Interviewer: The target is a bacterial PepSY domain-containing protein: MKQLVIGLALLGVASSAYAKKDCTNEPKEKWMQEAEFKKKVEAEGYKITKFKQPGTCYEIYGTNKDGKKVEIYFNPVDGSIVKEK

The starting antibody Fv, with heavy (HC) and light (LC) chains each numbered sequentially, is: VH: QVQLVQSGAEVKKPGSSVKVSCKASGYTFSDGKIEWVRQAPGQGLEWMGIISPYDGDTDYNQRFKGRVTITADESTSTAYMELSSLRSEDTAVYYCAREDHDYAVTIALWGQGTLVTVSS VL: DIVMTQTPLSLSVTPGQPASISCRSSQSLTDGFGQKRLHWYLQKPGQSPQLLIYEVSNRASGVPDRFSGSGSGTDFTLKISRVEAEDVGVYYCMQDLDDHDTFGQGTKLEIK

Here is the predicted structure of the unmutated complex.
């Protein structure tokens, strides 16, 4: 409990601060361009209905190649999947 | 029909907490994110945060960092917003709102609002 | 956060006359997918806000065709071709491009 001396205020913050869209530590200059990312994801068989940029992630809503609805968070640097719902 | 029904008005003292409920009906609760927006008297709309009921993922307006907690209970199809360390400036109507994938918009359907009054 | 700026903040209109409301964003709301993440809401007196226009120019269900939206990049406009008494309320623009949704300050529309 390194933060215990000041920790009562920080404990109230900790749980809400850690449920995050945190996909990369790299600055935006290193991220794939959005158009390049779109092409990559569509080439993998996704149909994209909504695109968002929460935190340090690229997020899509759409359908996979089997037609199943998906919501996926990607690392914007390399296009790897971080979380799929 | 799709509805968001919120808990009733509350009167609170400074330094206390309030927890507002938002019960969803008419759709699969886990399919849509729920957002919270407040409106102080005579003022505009202020976004507070969002939850994905599917997995409990949240994000918050940094203005409220450490004071807001948003949760969801899928078994009752209810989202909650708890605001702690209340101040008089927190007097507002608190709305929950739901995204709509057909409209491709994050805030489409609104609850009726919950007045929270913070006074000594 | 993306700052949304509405003008005017207040508007008084003779029934049957047009009205126009401007919204500007601090950065482009067009993403690399071509989506335009700008929406309009109407809050009638004593009511919750309701979605009016989504993605710049699409009317939500039940919204009369006298409401239209336009714009791109950072500049957007809501127009009412002929204002009616039921159009009274506060109009908000909102963006949902990133994680944090933000609203304009609101434009109060009144009948004179």
């Amino acid at each position: 409990m390194k933060q215990l001396v000041i920790g009562l205020a920080l404990l109230g913050v900790a749980s809400s601060a850690y449920a995050k869209k945190d996909c990369t530590n790299e600055p935006k200059e290193k991220w794939m361009q959005e158009a390049e990312f779109k092409k990559k994801v569509e080439a993998e068989g996704y149909k994209i209905t909504k695109f968002k940029q929460p935190g340090t992630c690229y997020e899509i809503y759409g359908t996979n190649k089997d037609g199943k609805k998906v919501e996926i968070y990607f690392n914007p640097v390399d296009g790897s999947i971080v979380k799929e719902k | 029909q799709v509805q968001l029904v919120q808990s009733g008005a509350e009167v609170k003292k400074p330094g206390s907490s309030v927890k507002v409920s938002c019960k969803a009906s008419g759709y699969t609760f886990s399919d849509g994110k729920i957002e919270w927006v407040r409106q102080a008297p005579g003022q505009g709309l202020e976004w507070m945060g969002i939850i994905s009921p599917y997995d409990g993922d949240t994000d918050y307006n940094q203005r409220f960092k450490g004071r807001v907690t948003i949760t969801a209970d899928e078994s009752t199809s209810t989202a909650y917003m708890e605001l702690s360390s209340l101040r008089s400036e927190d007097t507002a109507v608190y709305y929950c709102a739901r995204e709509d994938h057909d409209y491709a918009v994050t805030i489409a359907l609104w609850g009726q609002g919950t007045l929270v009054t913070v006074s000594s | 956060d993306i700052v949304m700026t509405q003008t005017p903040l207040s508007l008084s209109v003779t029934p049957g006359q047009p009205a126009s409301i401007s919204c500007r964003s601090s950065q482009s709301l067009t993403d690399g997918f071509g989506q335009k993440r700008l929406h309009w809401y109407l809050q009638k007196p004593g009511q919750s806000p309701q979605l009016l226009i989504y993605e710049v120019s699409n009317r939500a269900s039940g919204v009369p065709d006298r409401f239209s939206g336009s714009g791109s990049g950072t500049d957007f406009t809501l127009k009412i071709s002929r204002v009616e008494a039921e159009d009274v309320g506060v109009y908000y623009c909102m963006q949902d491009l990133d994680d944090h949704d933000t609203f304009g300050q609101g434009t109060k529309l009144e009948i004179k």

Designer: Every structure and binding outcome here is a prediction from a modeled interface, not a measurement.

Interviewer: What does HC p.Tyr54Arg do in the first trial?

Designer: HC Tyr54, in CDR-H2, rests against target Lys85. Predicted affinity is about unchanged, so the start remains our reference. Arginine only grazes that lysine while HC Asp57 settles against it, perhaps compensating.

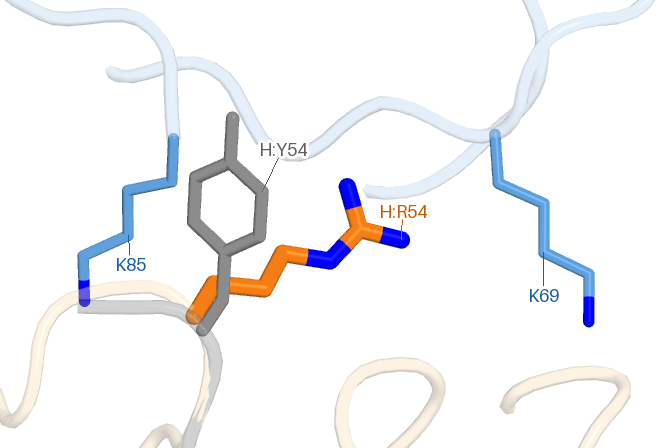
HC p.Tyr54Arg near target Lys69 and Lys85, with the old side chain gray, the new one orange and target residues blue. The close-ups each come from a single predicted structure, whose polar contacts are dashed; the text goes by what most predictions agree on, which may be fewer bonds.

Interviewer: What about HC p.Thr106Lys/LC p.Phe33Met?

Designer: HC Thr106 brushes target Lys50 and Lys52, while LC Phe33, in CDR-L1, nestles among target Phe37, Lys38, Ile48 and Phe51. The pair underperforms in silico, with no reliable binding geometry. Losing the ring or adding positive charge near lysines could be responsible.

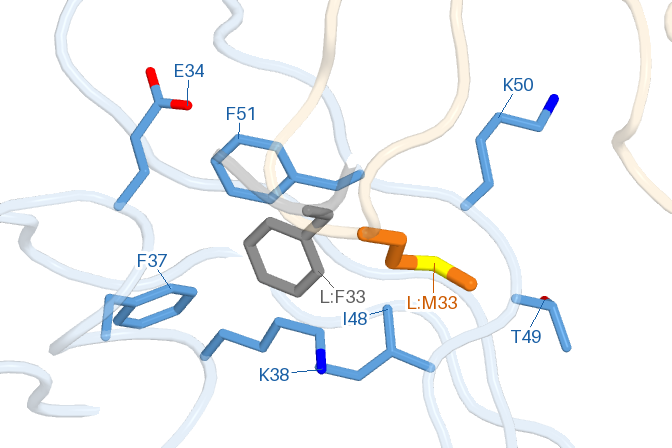
LC p.Phe33Met with target Phe37, Lys38, Ile48 and Phe51.

Interviewer: And HC p.Asp57Glu/LC p.Phe33Leu?

Designer: HC Asp57 forms salt bridges with target Lys83 and Lys85, and LC Phe33 occupies that largely hydrophobic patch. The calculation disfavors this variant and cannot place it confidently. Charge and hydrophobicity are preserved, so shape may matter at either site.

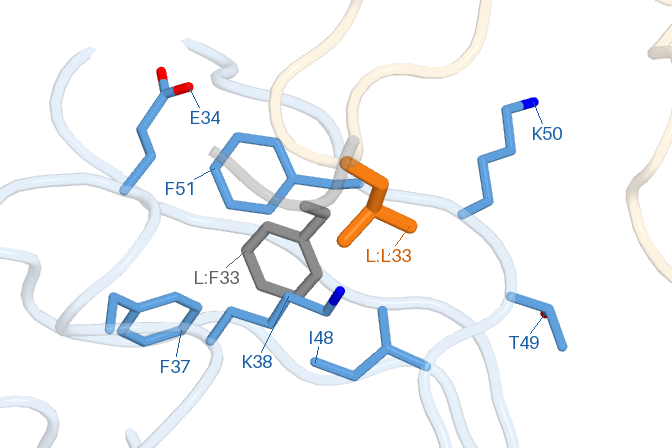
LC p.Phe33Leu beside target Phe37, Ile48 and Phe51.

Interviewer: How does HC p.Asp55Glu/LC p.Gly32Lys fare?

Designer: HC Asp55 also pairs with target Lys83 and Lys85, while the LC Gly32 backbone hydrogen-bonds to target Glu34. The edits are expected to reduce affinity, and the pose is uncertain. A longer acid might misalign the salt bridges, or CDR-L1 might need glycine's flexibility.

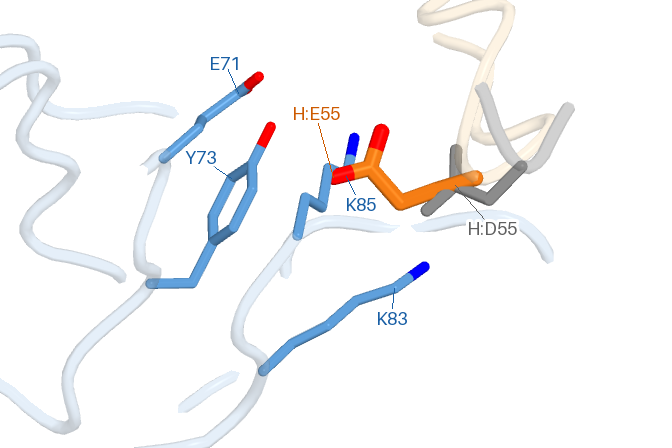
HC p.Asp55Glu near target Lys83 and Lys85.

Interviewer: What happens with LC p.Asp31Leu/p.Gln35Asn/p.Asp99Pro?

Designer: LC Asp31 touches target Phe51, LC Gln35 skims target Thr49 through Phe51, and LC Asp99 meets target Pro54. This combination underperforms in silico. Without a dependable pose, contacts cannot explain why.

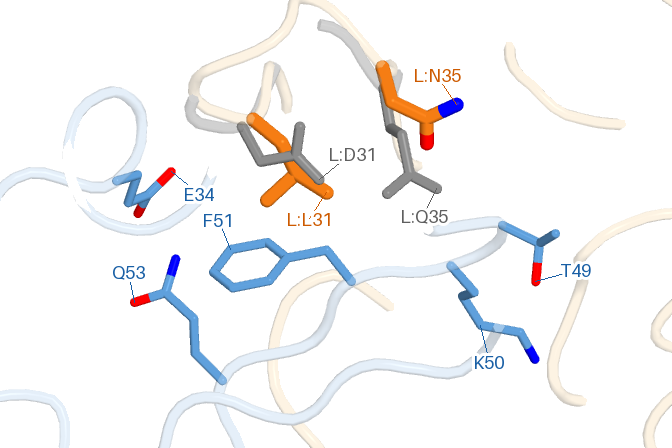
LC p.Asp31Leu/p.Gln35Asn alongside target Thr49, Lys50 and Phe51.

Interviewer: What about HC p.His101Tyr/p.Val105Tyr, in CDR-H3?

Designer: HC His101 has no stable contact, and HC Val105 hardly reaches target Lys50. The pair outperforms the reference in silico by a wide margin and replaces it.

HC Tyr101 now lies against target Lys69. HC Tyr105 covers target Thr49, Lys50 and Tyr61, with a backbone hydrogen bond to that lysine. The broad rings probably fill unused space over the target's strands, though their contributions cannot be separated.

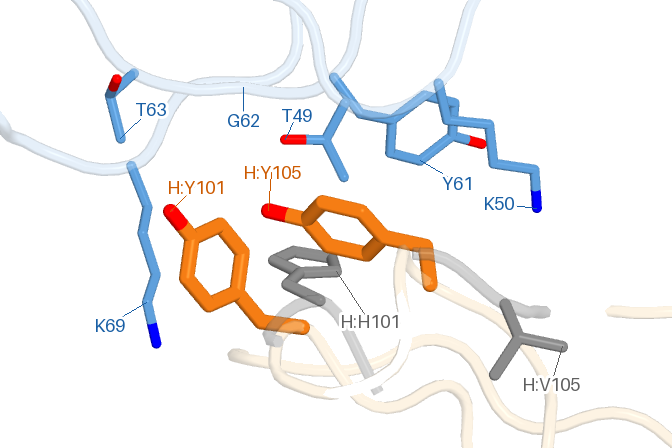
HC p.His101Tyr/p.Val105Tyr with target Thr49, Lys50, Tyr61 and Lys69.

Interviewer: On that reference, what does LC p.Asp31His do?

Designer: LC Asp31 still sits against target Phe51. Histidine is expected to reduce affinity sharply, and no trustworthy pose emerges. Its ring may be too bulky here.

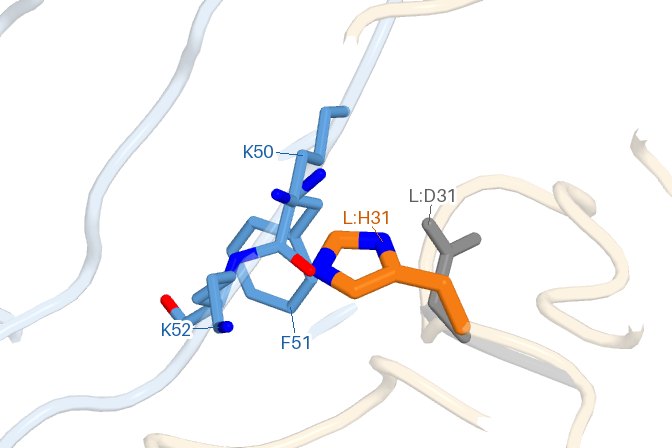
LC p.Asp31His near target Lys50, Phe51 and Lys52.

Interviewer: And LC p.Asp31Tyr?

Designer: This replaces the same aspartate beside target Phe51, and the calculation strongly disfavors it. The binding geometry is again unresolved. An aromatic neighbor does not guarantee room for another ring.

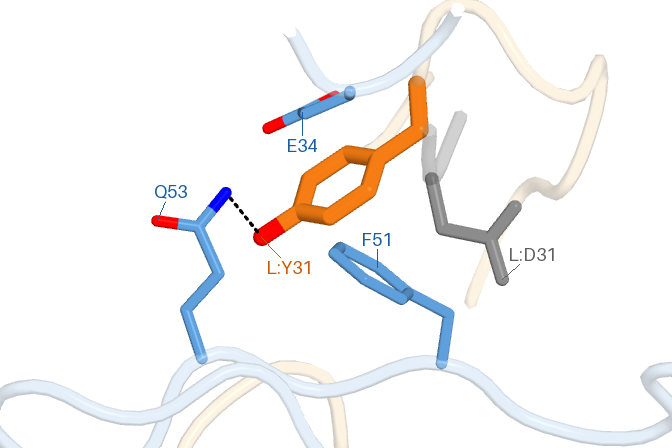
LC p.Asp31Tyr with target Glu34, Phe51 and Gln53.

Interviewer: How about LC p.Arg37Glu?

Designer: LC Arg37 hydrogen-bonds to the target Thr49 backbone and lies along target Lys50 despite their like charges. The reversal underperforms in silico. Glutamate gains a salt bridge to that lysine, but HC Glu99 loses its own, and HC Tyr105 loses its backbone hydrogen bond. The new pairing seems to compete with existing ones.

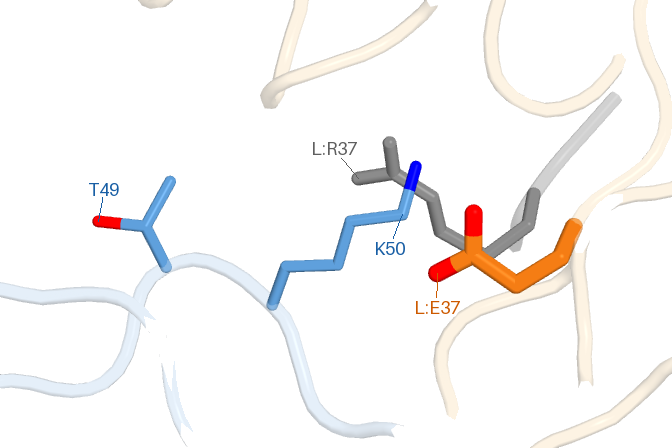
LC p.Arg37Glu beside target Thr49 and Lys50.

Interviewer: What comes of HC p.Glu99Met?

Designer: HC Glu99, in CDR-H3, makes that salt bridge to target Lys50. Methionine is expected to enhance affinity and joins the reference. It leans on target Tyr61, while LC Asp96 now contacts target Lys50. Nonpolar packing may be worth more here than a charge that must shed water to pair.

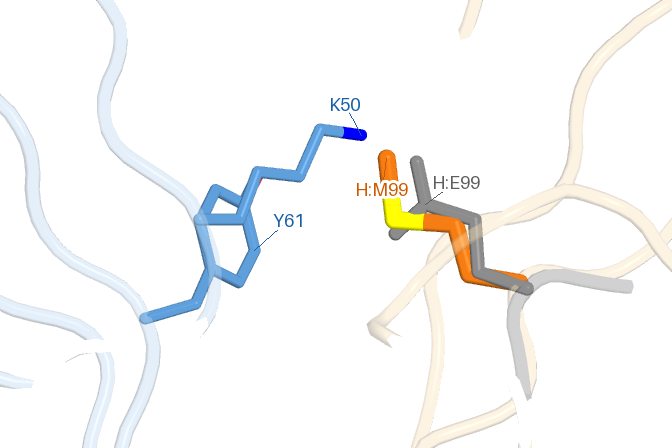
HC p.Glu99Met with target Lys50 and Tyr61.

Interviewer: And HC p.Tyr54Ser/LC p.Asp31Asn/LC p.Asp98Gly?

Designer: HC Tyr54 now lacks a steady partner, LC Asp31 touches target Phe51, and the LC Asp98 backbone bonds to target Lys52. The calculation favors the trio, which carries forward as the reference.

LC Asn31 keeps its packing and adds a hydrogen bond to the target Phe51 backbone, as does LC Gln35. HC Ser54 grazes target Lys85, and LC Gly98 retains the backbone bond. Asparagine can donate a hydrogen bond where aspartate cannot, a plausible contribution that this trial does not isolate.

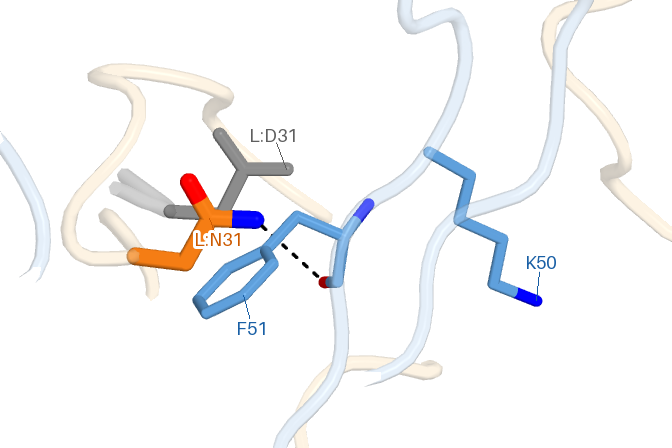
LC p.Asp31Asn beside target Lys50 and Phe51.

Interviewer: What about HC p.Thr58Ile/HC p.Tyr101Phe/LC p.Gly98Glu?

Designer: HC Thr58 brushes target Lys21, HC Tyr101 rests on target Thr63 and Lys69, and LC Gly98 bonds to target Lys52. The result is roughly level in silico, so the reference stays. HC Ile58 reaches target Tyr18, and the other two positions keep their contacts. That suggests the tyrosine hydroxyl is dispensable and the backbone bond tolerates different side chains.

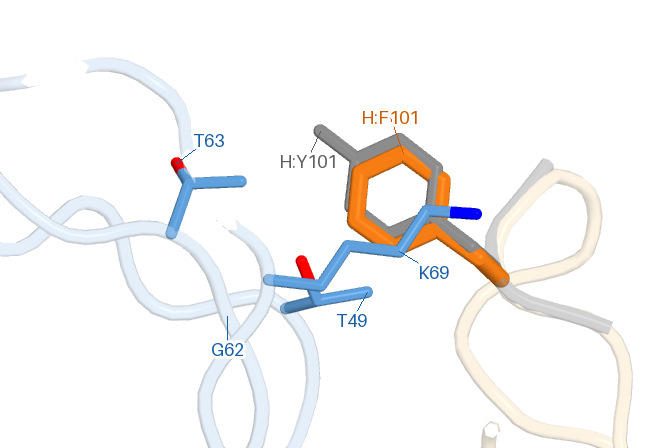
HC p.Tyr101Phe near target Thr63 and Lys69.

Interviewer: How does HC p.Tyr101Arg/HC p.Tyr105Arg/LC p.Asp96Ser compare?

Designer: The tyrosines cover target Thr49, Lys50, Tyr61, Thr63 and Lys69. LC Asp96, in CDR-L3, has a salt bridge to target Lys50 and a backbone bond to target Lys52. This variant underperforms badly in silico and has no credible pose. Adding two positive charges and removing an acid probably suits this lysine-rich face poorly.

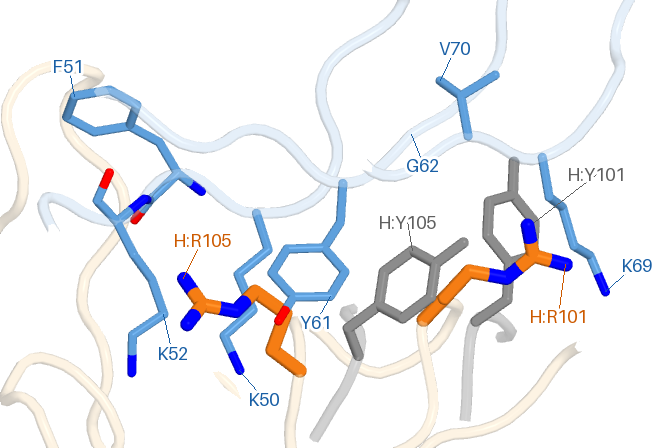
HC p.Tyr101Arg/p.Tyr105Arg with target Lys50, Tyr61 and Lys69.

Interviewer: And HC p.Met99Leu/LC p.Arg37Glu/LC p.Asp99Ser?

Designer: HC Met99 contacts target Tyr61, LC Arg37 flanks target Lys50, and LC Asp99 skims target Gln53 and Pro54. Reduced affinity is expected. Neither leucine nor serine holds a steady contact. Glutamate again pairs with target Lys50 while HC Tyr105 loses its backbone bond, so the earlier competition may be recurring.

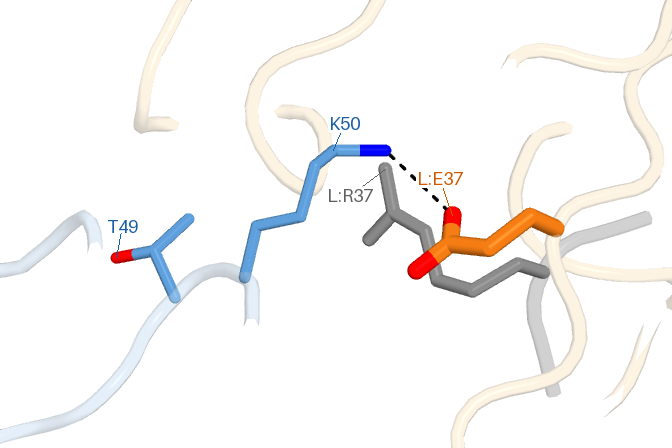
LC p.Arg37Glu near target Thr49 and Lys50.

Interviewer: What does HC p.Tyr101Asp/LC p.Arg37Tyr give?

Designer: HC Tyr101 lies on target Thr63 and Lys69, and LC Arg37 on target Lys50. The pair is disfavored by the calculation. Aspartate forms a salt bridge with target Lys69, and the new tyrosine bonds to the target Phe51 backbone. However, LC Asn31 loses its hold on that residue and HC Tyr105 loses its backbone bond, which may outweigh the gains.

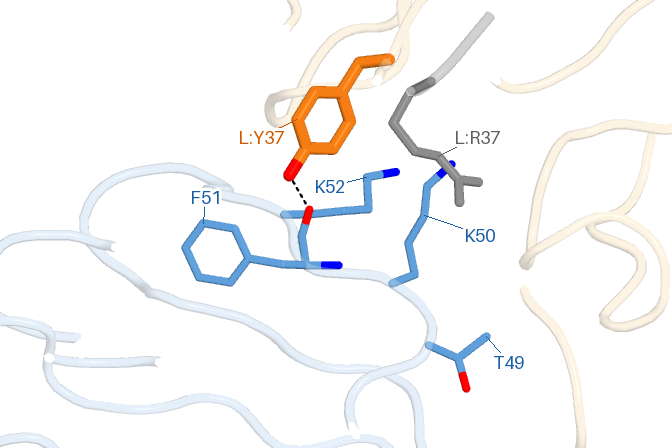
LC p.Arg37Tyr alongside target Lys50 and Phe51.

Interviewer: What about LC p.Asn31Val?

Designer: LC Asn31 both touches target Phe51 and bonds to its backbone. Valine underperforms in silico and makes no lasting contact. Together with the earlier substitutions, this suggests the position needs polarity as well as compactness.

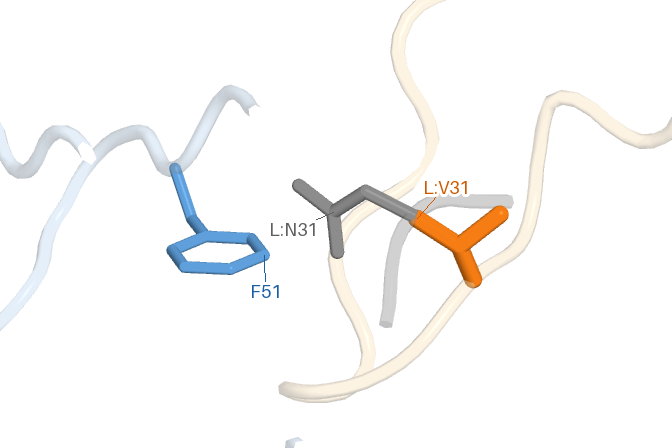
LC p.Asn31Val beside target Phe51.

Interviewer: How does LC p.Phe33Gly/p.Asp96Gly fare?

Designer: LC Phe33 fills the patch around target Phe37, and LC Asp96 engages target Lys50 and Lys52. Removing both side chains is expected to reduce affinity greatly. The complex cannot be modeled with confidence, plausibly because a hydrophobic anchor and a salt bridge disappear together.

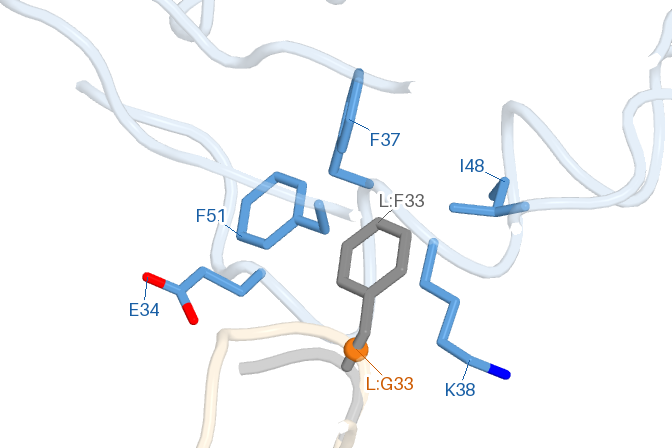
LC p.Phe33Gly with target Phe37, Lys38, Ile48 and Phe51.

Interviewer: And HC p.Ala104Trp/LC p.Gln35Leu?

Designer: HC Ala104 lightly touches target Thr49 and Lys50, while LC Gln35 hydrogen-bonds to the backbone of target Thr49 and Phe51. The calculation heavily disfavors the pair. Both new residues contact target Thr49, but leucine cannot make glutamine's bonds, and LC Asn31 loses its hydrogen bond too. Those losses may explain it, though tryptophan's bulk could contribute.

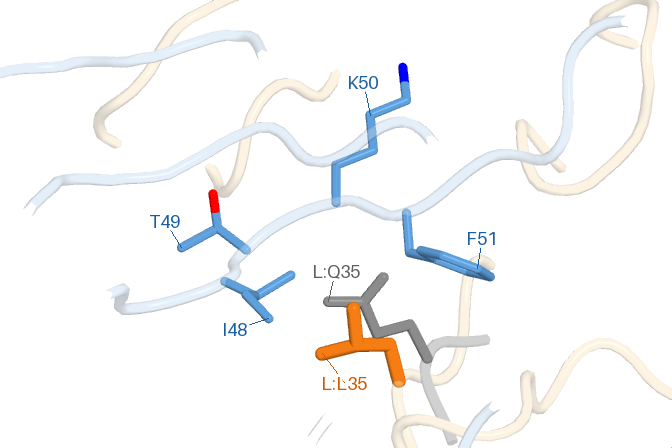
LC p.Gln35Leu alongside target Thr49, Lys50 and Phe51.

Interviewer: Which design comes out best overall?

Designer: The one carrying HC p.Tyr54Ser/p.Glu99Met/p.His101Tyr/p.Val105Tyr and LC p.Asp31Asn/p.Asp98Gly. It far outperforms the start in silico, and its interface is confidently modeled.

Its sequence is: VH: QVQLVQSGAEVKKPGSSVKVSCKASGYTFSDGKIEWVRQAPGQGLEWMGIISPSDGDTDYNQRFKGRVTITADESTSTAYMELSSLRSEDTAVYYCARMDYDYAYTIALWGQGTLVTVSS VL: DIVMTQTPLSLSVTPGQPASISCRSSQSLTNGFGQKRLHWYLQKPGQSPQLLIYEVSNRASGVPDRFSGSGSGTDFTLKISRVEAEDVGVYYCMQDLGDHDTFGQGTKLEIK

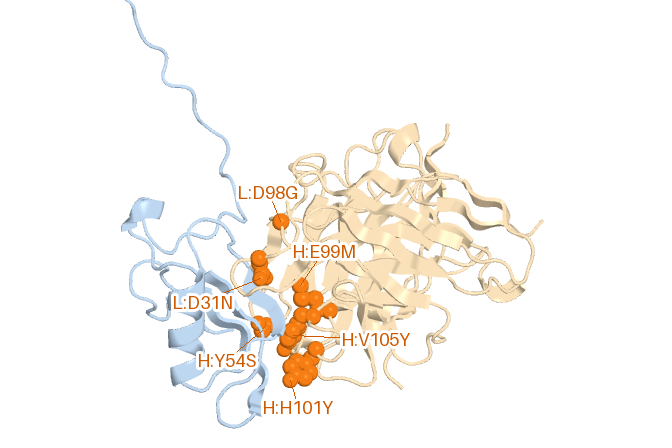
The whole final complex, with the target pale blue, the binder pale orange and side chains that differ from the start as orange spheres.

Interviewer: So what does this target want from a binder?

Designer: The predictions favor aromatic packing in two regions. One is the patch of target Phe37, Lys38, Ile48 and Phe51, occupied by LC Phe33. The other is the strand surface, where HC Tyr105 covers target Thr49, Lys50 and Tyr61, and tyrosine or phenylalanine at HC 101 meets target Thr63 and Lys69. Flexible, nonpolar HC Met99 adds contact with target Tyr61.

They also favor amides at LC 31 and 35 that bond to the target's backbone, and keeping LC Gly32 beside target Glu34. Charged pairs complete the modeled interface: HC Asp55 and Asp57 share target Lys85, LC Asp96 meets target Lys50, and HC Lys33, never varied, bridges target Glu59 and Glu71. HC 54 and LC 98 appear tolerant. Many of these preferences come from combined edits, so they remain tentative individually.

The calculations argue against rings or hydrophobic residues at LC 31, arginines in place of the CDR-H3 rings, and replacing LC Arg37 merely because it sits near a lysine. On this surface, they disfavor new salt bridges that come at the cost of existing packing and backbone hydrogen bonds.